# Side-chain edits in a minibinder against a Nitrospirota CBS domain protein

The starting design is a helical, 94-residue minibinder that lies across a largely helical surface of a CBS domain-containing protein from Nitrospirota, represented here by what may be a single domain. All structures and binding outcomes below come from computation, not from experiment.

Target sequence: MNARDIMIRQAHTIPPQCTIGEALRQMADLRLQAFPVVDEKKILLGTLNFWQILERAMPSYISQGDLPDVRFAPDLVQFHERLGELKPNRVTQVMNPHPPCVRPDDSVLACATLIMKTPKTVYLLPVVEGDRQLVGIISAWDVIKEIAG

Starting binder sequence: GSPAADELRDLLARLAERSDSPMIKISLRVAEEADGDPERFIDLMIEDDDGEFAMIYLLVEIPPKTLGAVFREVAARNPELVRRLARKMLEDLQ

Computed backbone of the complex, before any changes:
Amino acid sequence: MNARDIMIRQAHTIPPQCTIGEALRQMADLRLQAFPVVDEKKILLGTLNFWQILERAMPSYISQGDLPDVRFAPDLVQFHERLGELKPNRVTQVMNPHPPCVRPDDSVLACATLIMKTPKTVYLLPVVEGDRQLVGIISAWDVIKEIAG
Amino acid sequence: GSPAADELRDLLARLAERSDSPMIKISLRVAEEADGDPERFIDLMIEDDDGEFAMIYLLVEIPPKTLGAVFREVAARNPELVRRLARKMLEDLQ
Repeated sequence: MNARDIMIRQAHTIPPQCTIGEALRQMADLRLQAFPVVDEKKILLGTLNFWQILERAMPSYISQGDLPDVRFAPDLVQFHERLGELKPNRVTQVMNPHPPCVRPDDSVLACATLIMKTPKTVYLLPVVEGDRQLVGIISAWDVIKEIAG
Repeated sequence: GSPAADELRDLLARLAERSDSPMIKISLRVAEEADGDPERFIDLMIEDDDGEFAMIYLLVEIPPKTLGAVFREVAARNPELVRRLARKMLEDLQ
């Protein structure tokens, strides 16, 4: 069983001109935590997830690991104000421009290995062909479910 | 009660007239149920199944002065409730 057998072909994507504010609005309205960022030719430019935005809106002492317990929630007022400063900027300023990707013929086990080896939380795995043309996405949950199955 | 909670509800009502966002509709319903009580508003947002996404939407759409006034009023009387909301948002979005 390969990536092409489990991928979602008509995934929601965002363009690089999308602002951080609009991306967050779409995440909330669609209840999605991550999007591929593609150009008008469907070339994958990166991935954006909520955590990447959160890292930029948090005070630097949290993002740099200066607090011993990073699970402590930030002051929501400070977070909201910093988010307001980020909102008008383009998603390309916070996205991962080098996300882990797979090809349609990669095995589901190869997909799982890549997810497990990635140092940050991976919500989606882009499936690309040719010169990084996006042909689908795989949720990390779908990969785990297939292996456990 | 709370002028901050009333202002938030009025703003949500105006936004709901101009947006099809399910998150605005959820937030307005919660604000109406809270009936001007800002602690109740936060408590209901914590309890709602979509509350974390609704709060993300509000953080994007509502000016910090308006929503921040609600947060500060609640934090002055019940700071743990505001911390619970923040934790729920971070846990559900990881």

The binder's fourth helix is central to the interface. Its Phe53 and Tyr57 rest on the target stretch from Arg25 to Arg31, while its Leu59 reaches target Phe79 and His80. Just before this helix, binder Asp50 forms a salt bridge with target Arg31. The fifth helix covers target Leu76, Val77, His80 and Glu81, and the binder's C-terminus meets target Gln33, Phe50, Trp51 and Tyr123.

Each round edits the reference, meaning the best binder so far, and is compared with it.

## Round 1: lysine in place of Phe53

Lysine in place of Phe53 is strongly disfavored by the calculation. The original ring lies against target Ala28 and Arg31, whereas the variant cannot be placed reliably. Exchanging a flat, nonpolar surface for a positive charge beside an arginine is a likely cause.

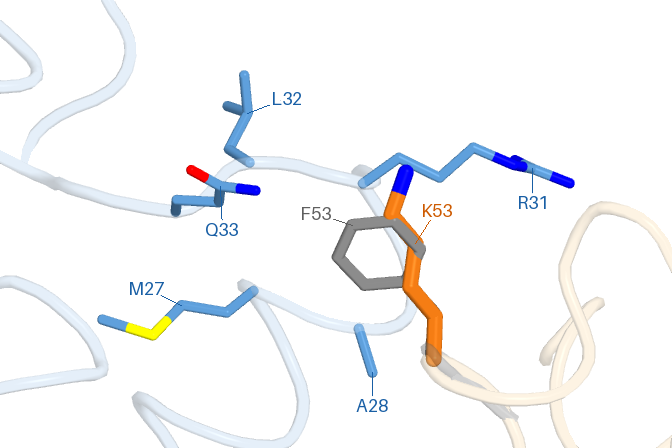
Lysine in place of Phe53, overlaid on the earlier pose near target Ala28 and Arg31, with the old side chain gray, the new one orange and target residues blue. Dashes in these pictures mark polar contacts in a single prediction; the text goes by what most predictions agree on, which may be fewer bonds.

## Round 2: isoleucine in place of Leu59, glutamine in place of Val82, alanine in place of Asp92

Together these edits are predicted to be harmful. Ile59 keeps its backbone hydrogen bond to target His80 but trades target Phe79 for Leu83. Gln82 meets target Leu76 more fully than valine does, and Ala92 retains the backbone bond to target Gln33. Elsewhere some contacts form and others lapse, including that of binder Ile56 with target Phe50, so no single edit can be blamed.

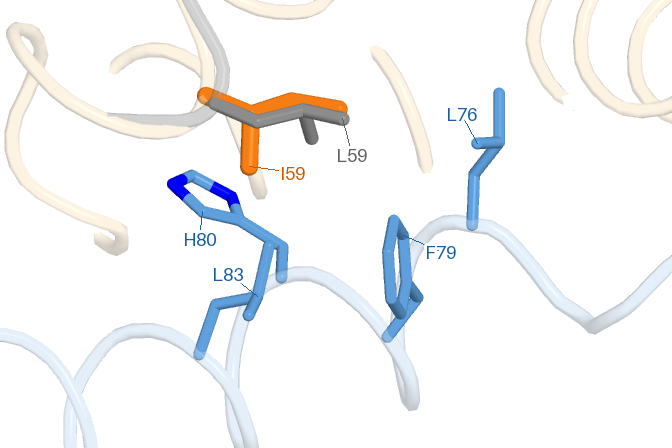
Isoleucine in place of Leu59, with target Phe79, His80 and Leu83.

## Round 3: tyrosine in place of Ile62

With tyrosine in place of Ile62, the binder is predicted to bind far more weakly, and its position becomes uncertain. This loop residue engages target His80 through a backbone hydrogen bond, which tyrosine could also make, so the contacts offer no direct explanation. The bulky ring may distort the loop.

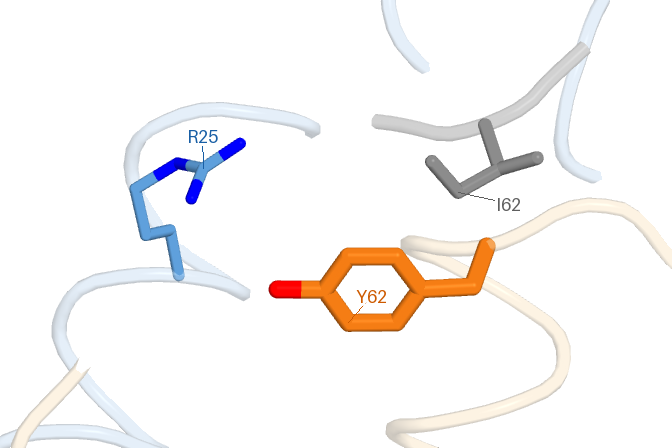
Tyrosine in place of Ile62, with target Arg25.

## Round 4: leucine in place of Phe53

Leucine in place of Phe53 brings a large predicted loss, again without a dependable binding mode. Since leucine is uncharged, lysine's charge cannot be the whole story at this position. Both replacements lack a ring, suggesting that target Ala28 and Arg31 call for a broad aromatic face.

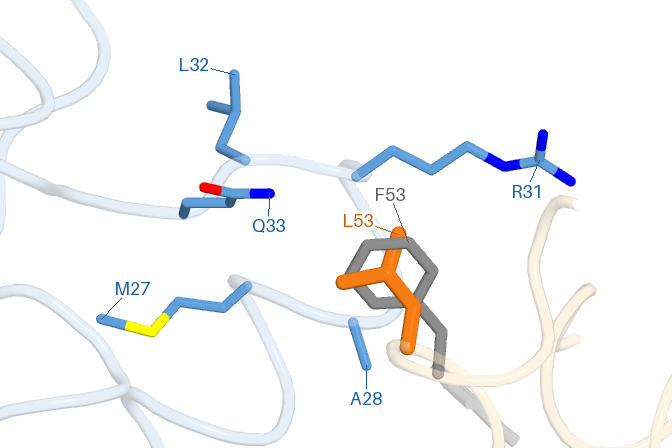
Leucine in place of Phe53, with target Ala28, Arg31 and Gln33.

## Round 5: glutamate in place of Met23, glutamine in place of Leu59, phenylalanine in place of Ala86

This combination is expected to reduce affinity sharply and yields no credible complex. In the reference, Met23 touches target Ala28 and Arg31, Leu59 touches target Phe79 and His80, and Ala86 touches target Leu76. Two nonpolar contacts turn polar and a small side chain becomes large; any of these could be responsible.

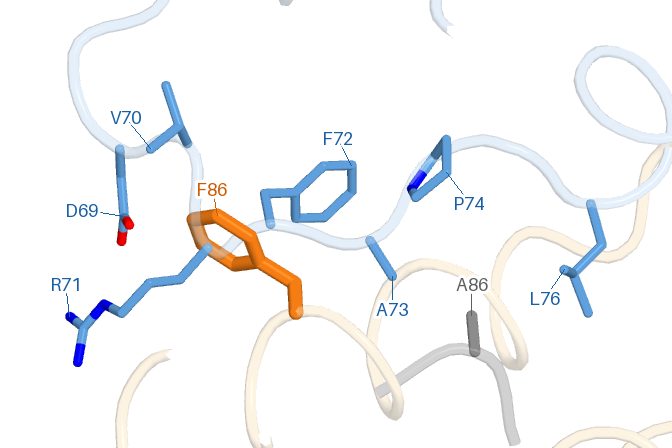
Phenylalanine in place of Ala86, overlaid on the earlier pose near target Phe72, Ala73 and Leu76.

## Round 6: leucine in place of Ser19

Leucine in place of Ser19 is predicted to be harmless, though no improvement. Neither side chain holds a lasting contact with the target from this loop, so the added nonpolar surface apparently finds no partner. Serine stays.

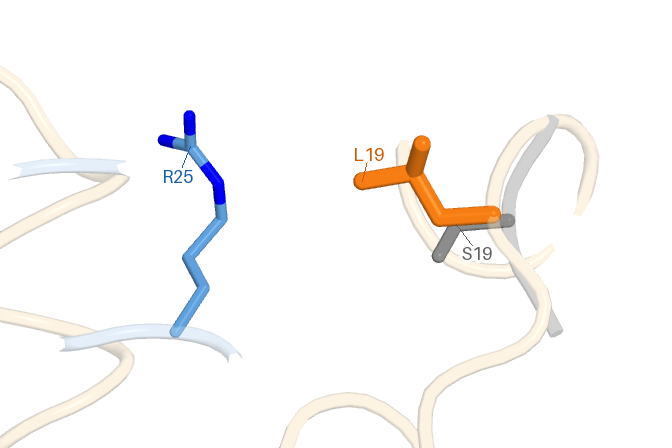
Leucine in place of Ser19, with target Arg25.

## Round 7: glutamate in place of Leu59, valine in place of Ile62, tyrosine in place of Val82

The calculation strongly disfavors this set and finds no trustworthy pose. Glutamate puts a charge where leucine meets target Phe79 and His80, a plausible penalty. However, the loop residue bonded to target His80 also shrinks, and a large ring replaces a valine that only grazes target Leu76, so the cause remains open.

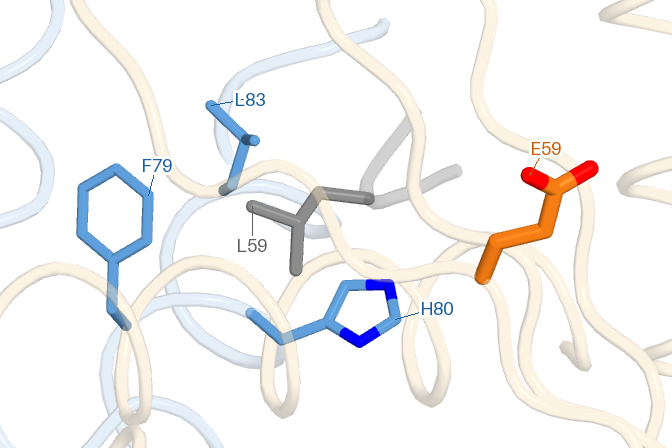
Glutamate in place of Leu59, overlaid on the earlier pose near target Phe79, His80 and Leu83.

## Round 8: alanine in place of Ser27

Alanine in place of Ser27 leaves predicted binding essentially unchanged. This position in the second helix has no persistent target contact with or without its hydroxyl group, and the edit is not kept.

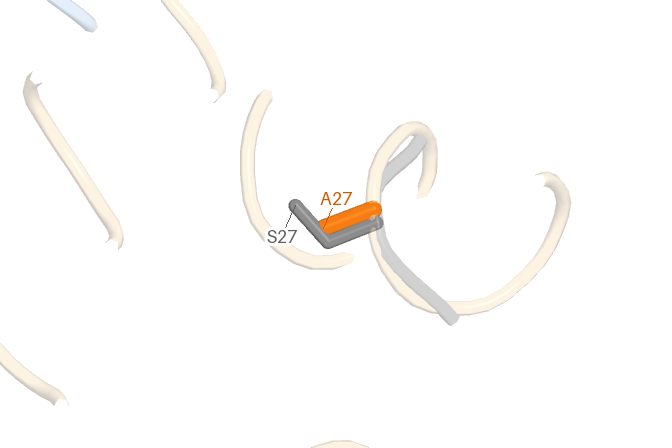
Alanine in place of Ser27, with no target residue near enough to be drawn.

## Round 9: asparagine in place of Asp50, isoleucine in place of Phe71, glutamate in place of Asp92

The three edits amount to a predicted loss. Asn50 offers target Arg31 a neutral hydrogen bond instead of a salt bridge. Ile71 still covers target Leu76 and Val77, while Glu92 loses the backbone bond to target Gln33 and only brushes it. The weakened polar contacts may account for the result, but their effects cannot be separated.

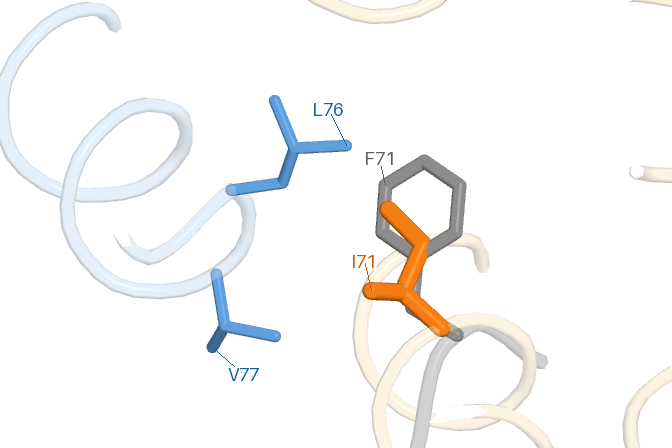
Isoleucine in place of Phe71, with target Leu76 and Val77.

## Round 10: leucine in place of Asp50

Leucine in place of Asp50 is expected to reduce affinity. It still lies against target Arg31 but cannot pair with its charge, and a few contacts shift elsewhere. Both replacements of Asp50 remove the salt bridge, and this isolated edit strengthens the inference that the negative charge matters.

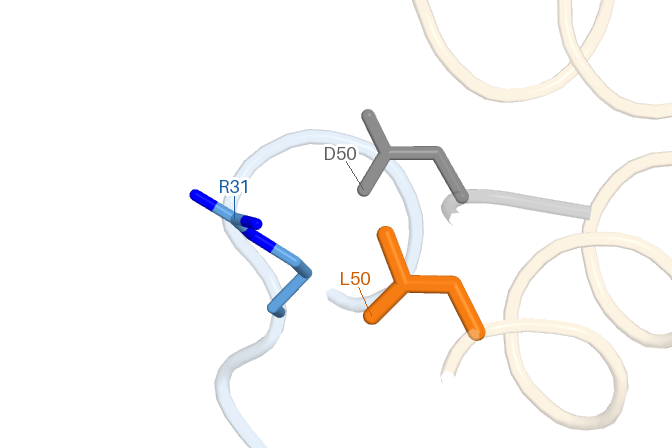
Leucine in place of Asp50, with target Arg31.

## Round 11: isoleucine in place of Met89

Isoleucine in place of Met89 gives a large predicted gain and is carried into the reference. Methionine, in the sixth helix, has no stable target contact, and isoleucine only skims target Leu76, which hardly explains the effect. Elsewhere, binder Leu59 gains target Leu83, binder Val60 gains target Arg25 and binder Leu90 gains target Met58, although binder Ile56 leaves target Ala28. The less flexible, branched side chain may help the binder's helices settle against the target.

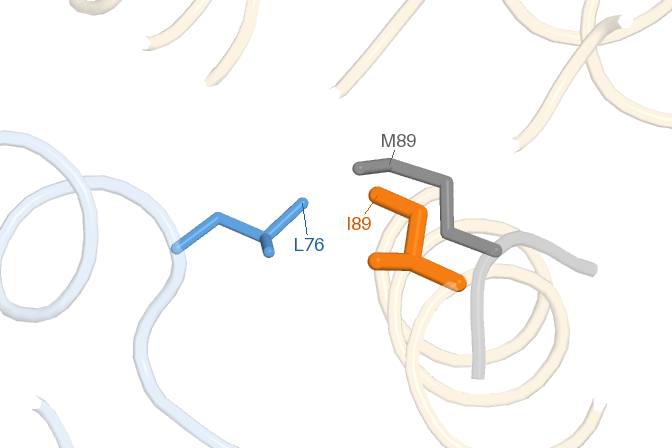
Isoleucine in place of Met89, with target Leu76.

## Round 12: tyrosine in place of Phe53, isoleucine in place of Leu90, phenylalanine in place of Leu93

This variant is predicted to bind more tightly, and all three edits enter the reference. Tyr53 preserves the ring against target Ala28 and Arg31 and turns a packing contact with target Gln33 into a hydrogen bond. Ile90 keeps target Leu54 and Met58 while exchanging Pro74 for Phe72. Phe93 adds target Met27 to its contacts with Gln33 and Phe50, and its backbone bond moves from target Tyr123 to Gln33. The new hydrogen bond and fuller nonpolar packing are both plausible contributors, but the credit belongs to the set.

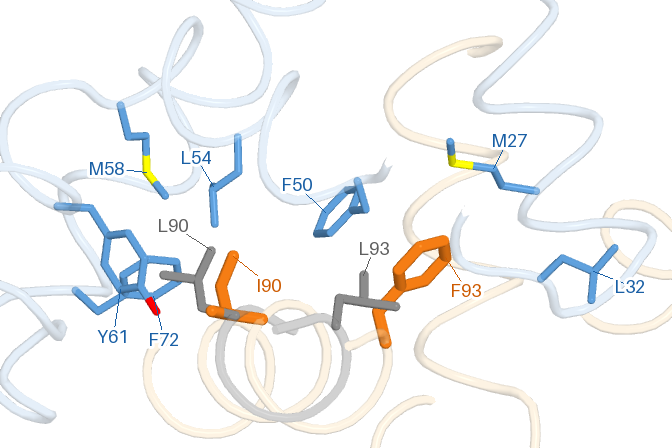
Isoleucine in place of Leu90 and phenylalanine in place of Leu93, with target Met27, Phe50, Leu54, Met58 and Phe72.

## Round 13: leucine in place of Arg72

Leucine in place of Arg72 is predicted to be very harmful. It retains the arginine's contact with target Val77 and adds target Ala73, while neighboring binder Phe71 loses Val77. These small shifts explain little. The positive charge may matter, given target Glu81 nearby, although no salt bridge is seen.

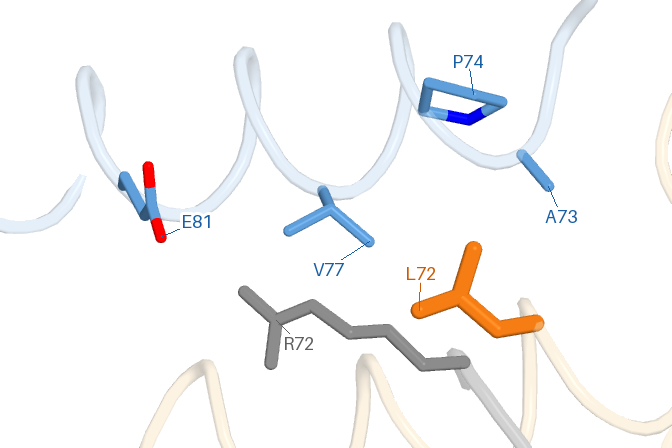
Leucine in place of Arg72, with target Ala73, Val77 and Glu81.

## Round 14: methionine in place of Leu59, glutamate in place of Lys65, glycine in place of Ala86

Jointly these edits are neither favored nor disfavored by the calculation, and they are not adopted. Met59 keeps the contacts with target Phe79, His80 and Leu83 and extends to Leu76. Position 65 stays clear of the target, while Gly86 gives up target Phe72 for glancing contacts with Pro74 and Leu76. Methionine seems to suit this nonpolar patch, though opposing effects could be cancelling.

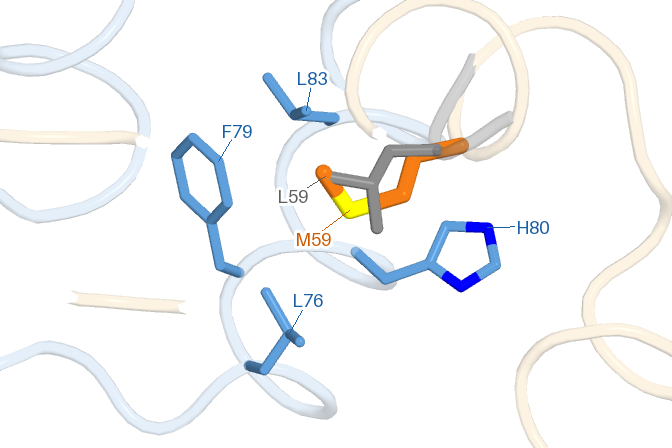
Methionine in place of Leu59, with target Leu76, Phe79, His80 and Leu83.

## Round 15: leucine in place of Phe71

Leucine in place of Phe71 is predicted to be harmless but brings no gain, so phenylalanine remains. The smaller side chain holds target Leu76 and releases Val77, and the backbone bond of binder Phe93 switches from target Gln33 to Tyr123. Unlike position 53, this site appears not to need a ring.

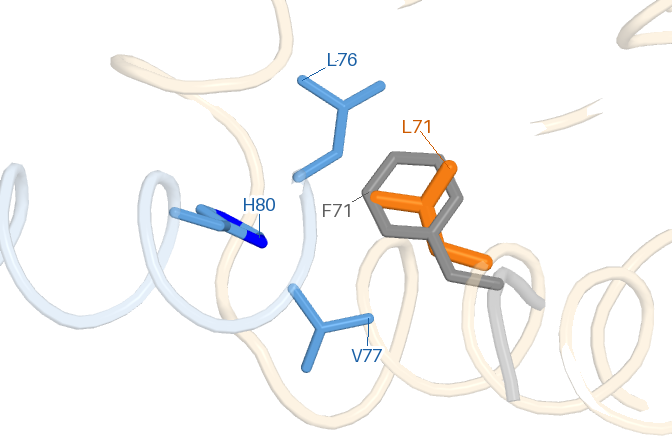
Leucine in place of Phe71, with target Leu76, Val77 and His80.

## Round 16: threonine in place of Pro64

Predicted affinity hardly moves with threonine in place of Pro64, and the reference stands. Proline, early in the fifth helix, touches target His80 and Glu81, whereas threonine touches only Glu81. The lost contact may be dispensable because several other binder residues engage that histidine.

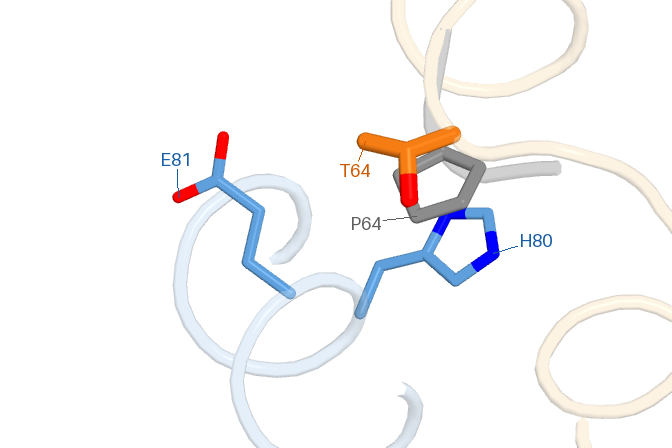
Threonine in place of Pro64, with target His80 and Glu81.

## Round 17: glutamate in place of Tyr57, tryptophan in place of Leu67, arginine in place of Ile90

These edits produce a large predicted loss and leave the binder without a well-defined position. Glutamate removes a ring from target Arg25, Ala28 and Asp29, tryptophan adds bulk beside target His80, and arginine brings charge to target Leu54, Met58 and Phe72. Each could be damaging, but none is tested alone.

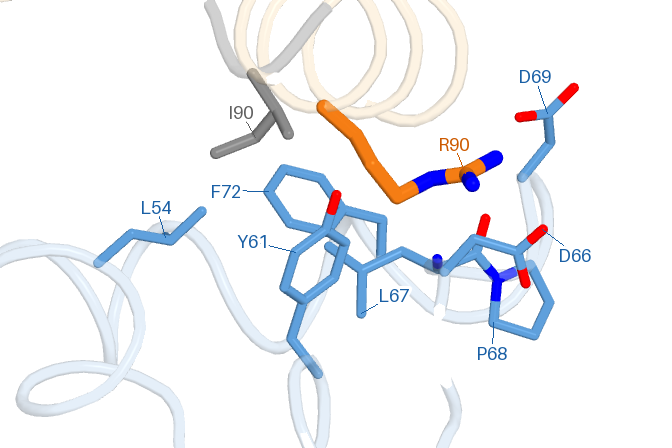
Arginine in place of Ile90, overlaid on the earlier pose near target Leu54, Asp69 and Phe72.

## Round 18: tyrosine in place of Arg72

Tyrosine in place of Arg72 is disfavored by the calculation, although less severely than leucine. The ring keeps target Val77 and adds Ala73 and Pro74, while binder Phe93 loses its backbone bond to target Gln33. Both replacements touch more target residues yet fare worse, suggesting that arginine's charge or polarity is worth more than extra packing.

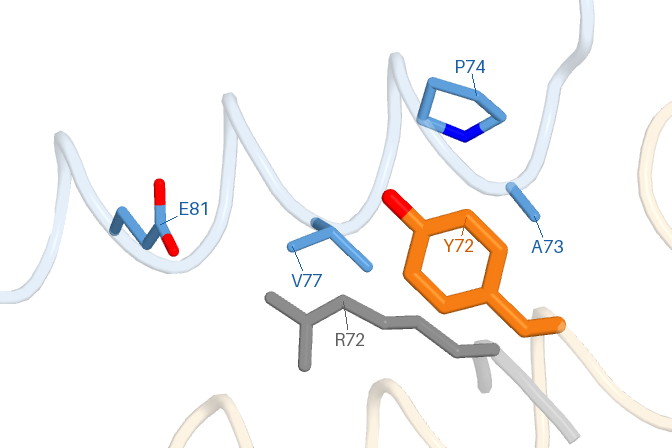
Tyrosine in place of Arg72, with target Ala73, Pro74, Val77 and Glu81.

## The final design and what the target asks of a binder

The best design is the reference established in round 12, carrying Tyr53, Ile89, Ile90 and Phe93. It is predicted to bind far more tightly than the starting design, with a confidently modelled interface.

Final binder sequence: GSPAADELRDLLARLAERSDSPMIKISLRVAEEADGDPERFIDLMIEDDDGEYAMIYLLVEIPPKTLGAVFREVAARNPELVRRLARKIIEDFQ

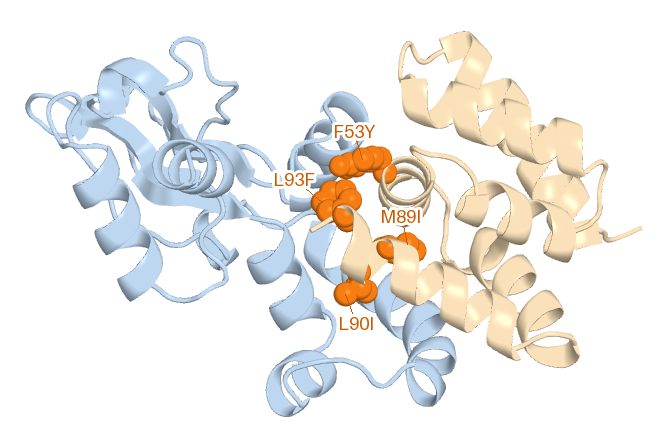
The whole final complex, with the target pale blue, the binder pale orange and side chains that differ from the start as orange spheres.

The predictions favor an aromatic ring at binder position 53, against target Ala28 and Arg31, and a negative charge at position 50 to pair with that arginine. They also favor keeping binder Arg72, keeping Ile62 rather than tyrosine, and choosing isoleucine over methionine at position 89, although direct contacts explain these preferences poorly.

Evidence from combined edits points more tentatively to leucine or methionine at binder position 59, against target Phe79, His80 and Leu83, and to retaining binder Tyr57. It likewise supports nonpolar side chains at binder positions 90 and 93, over target Met27, Phe50, Leu54, Met58 and Phe72. Binder positions 19, 27, 64 and 71 tolerate the replacements tried.

The calculations argue against removing the ring at position 53 or the charges at 50 and 72 and, less firmly, against putting polar or charged side chains on the target's nonpolar patches.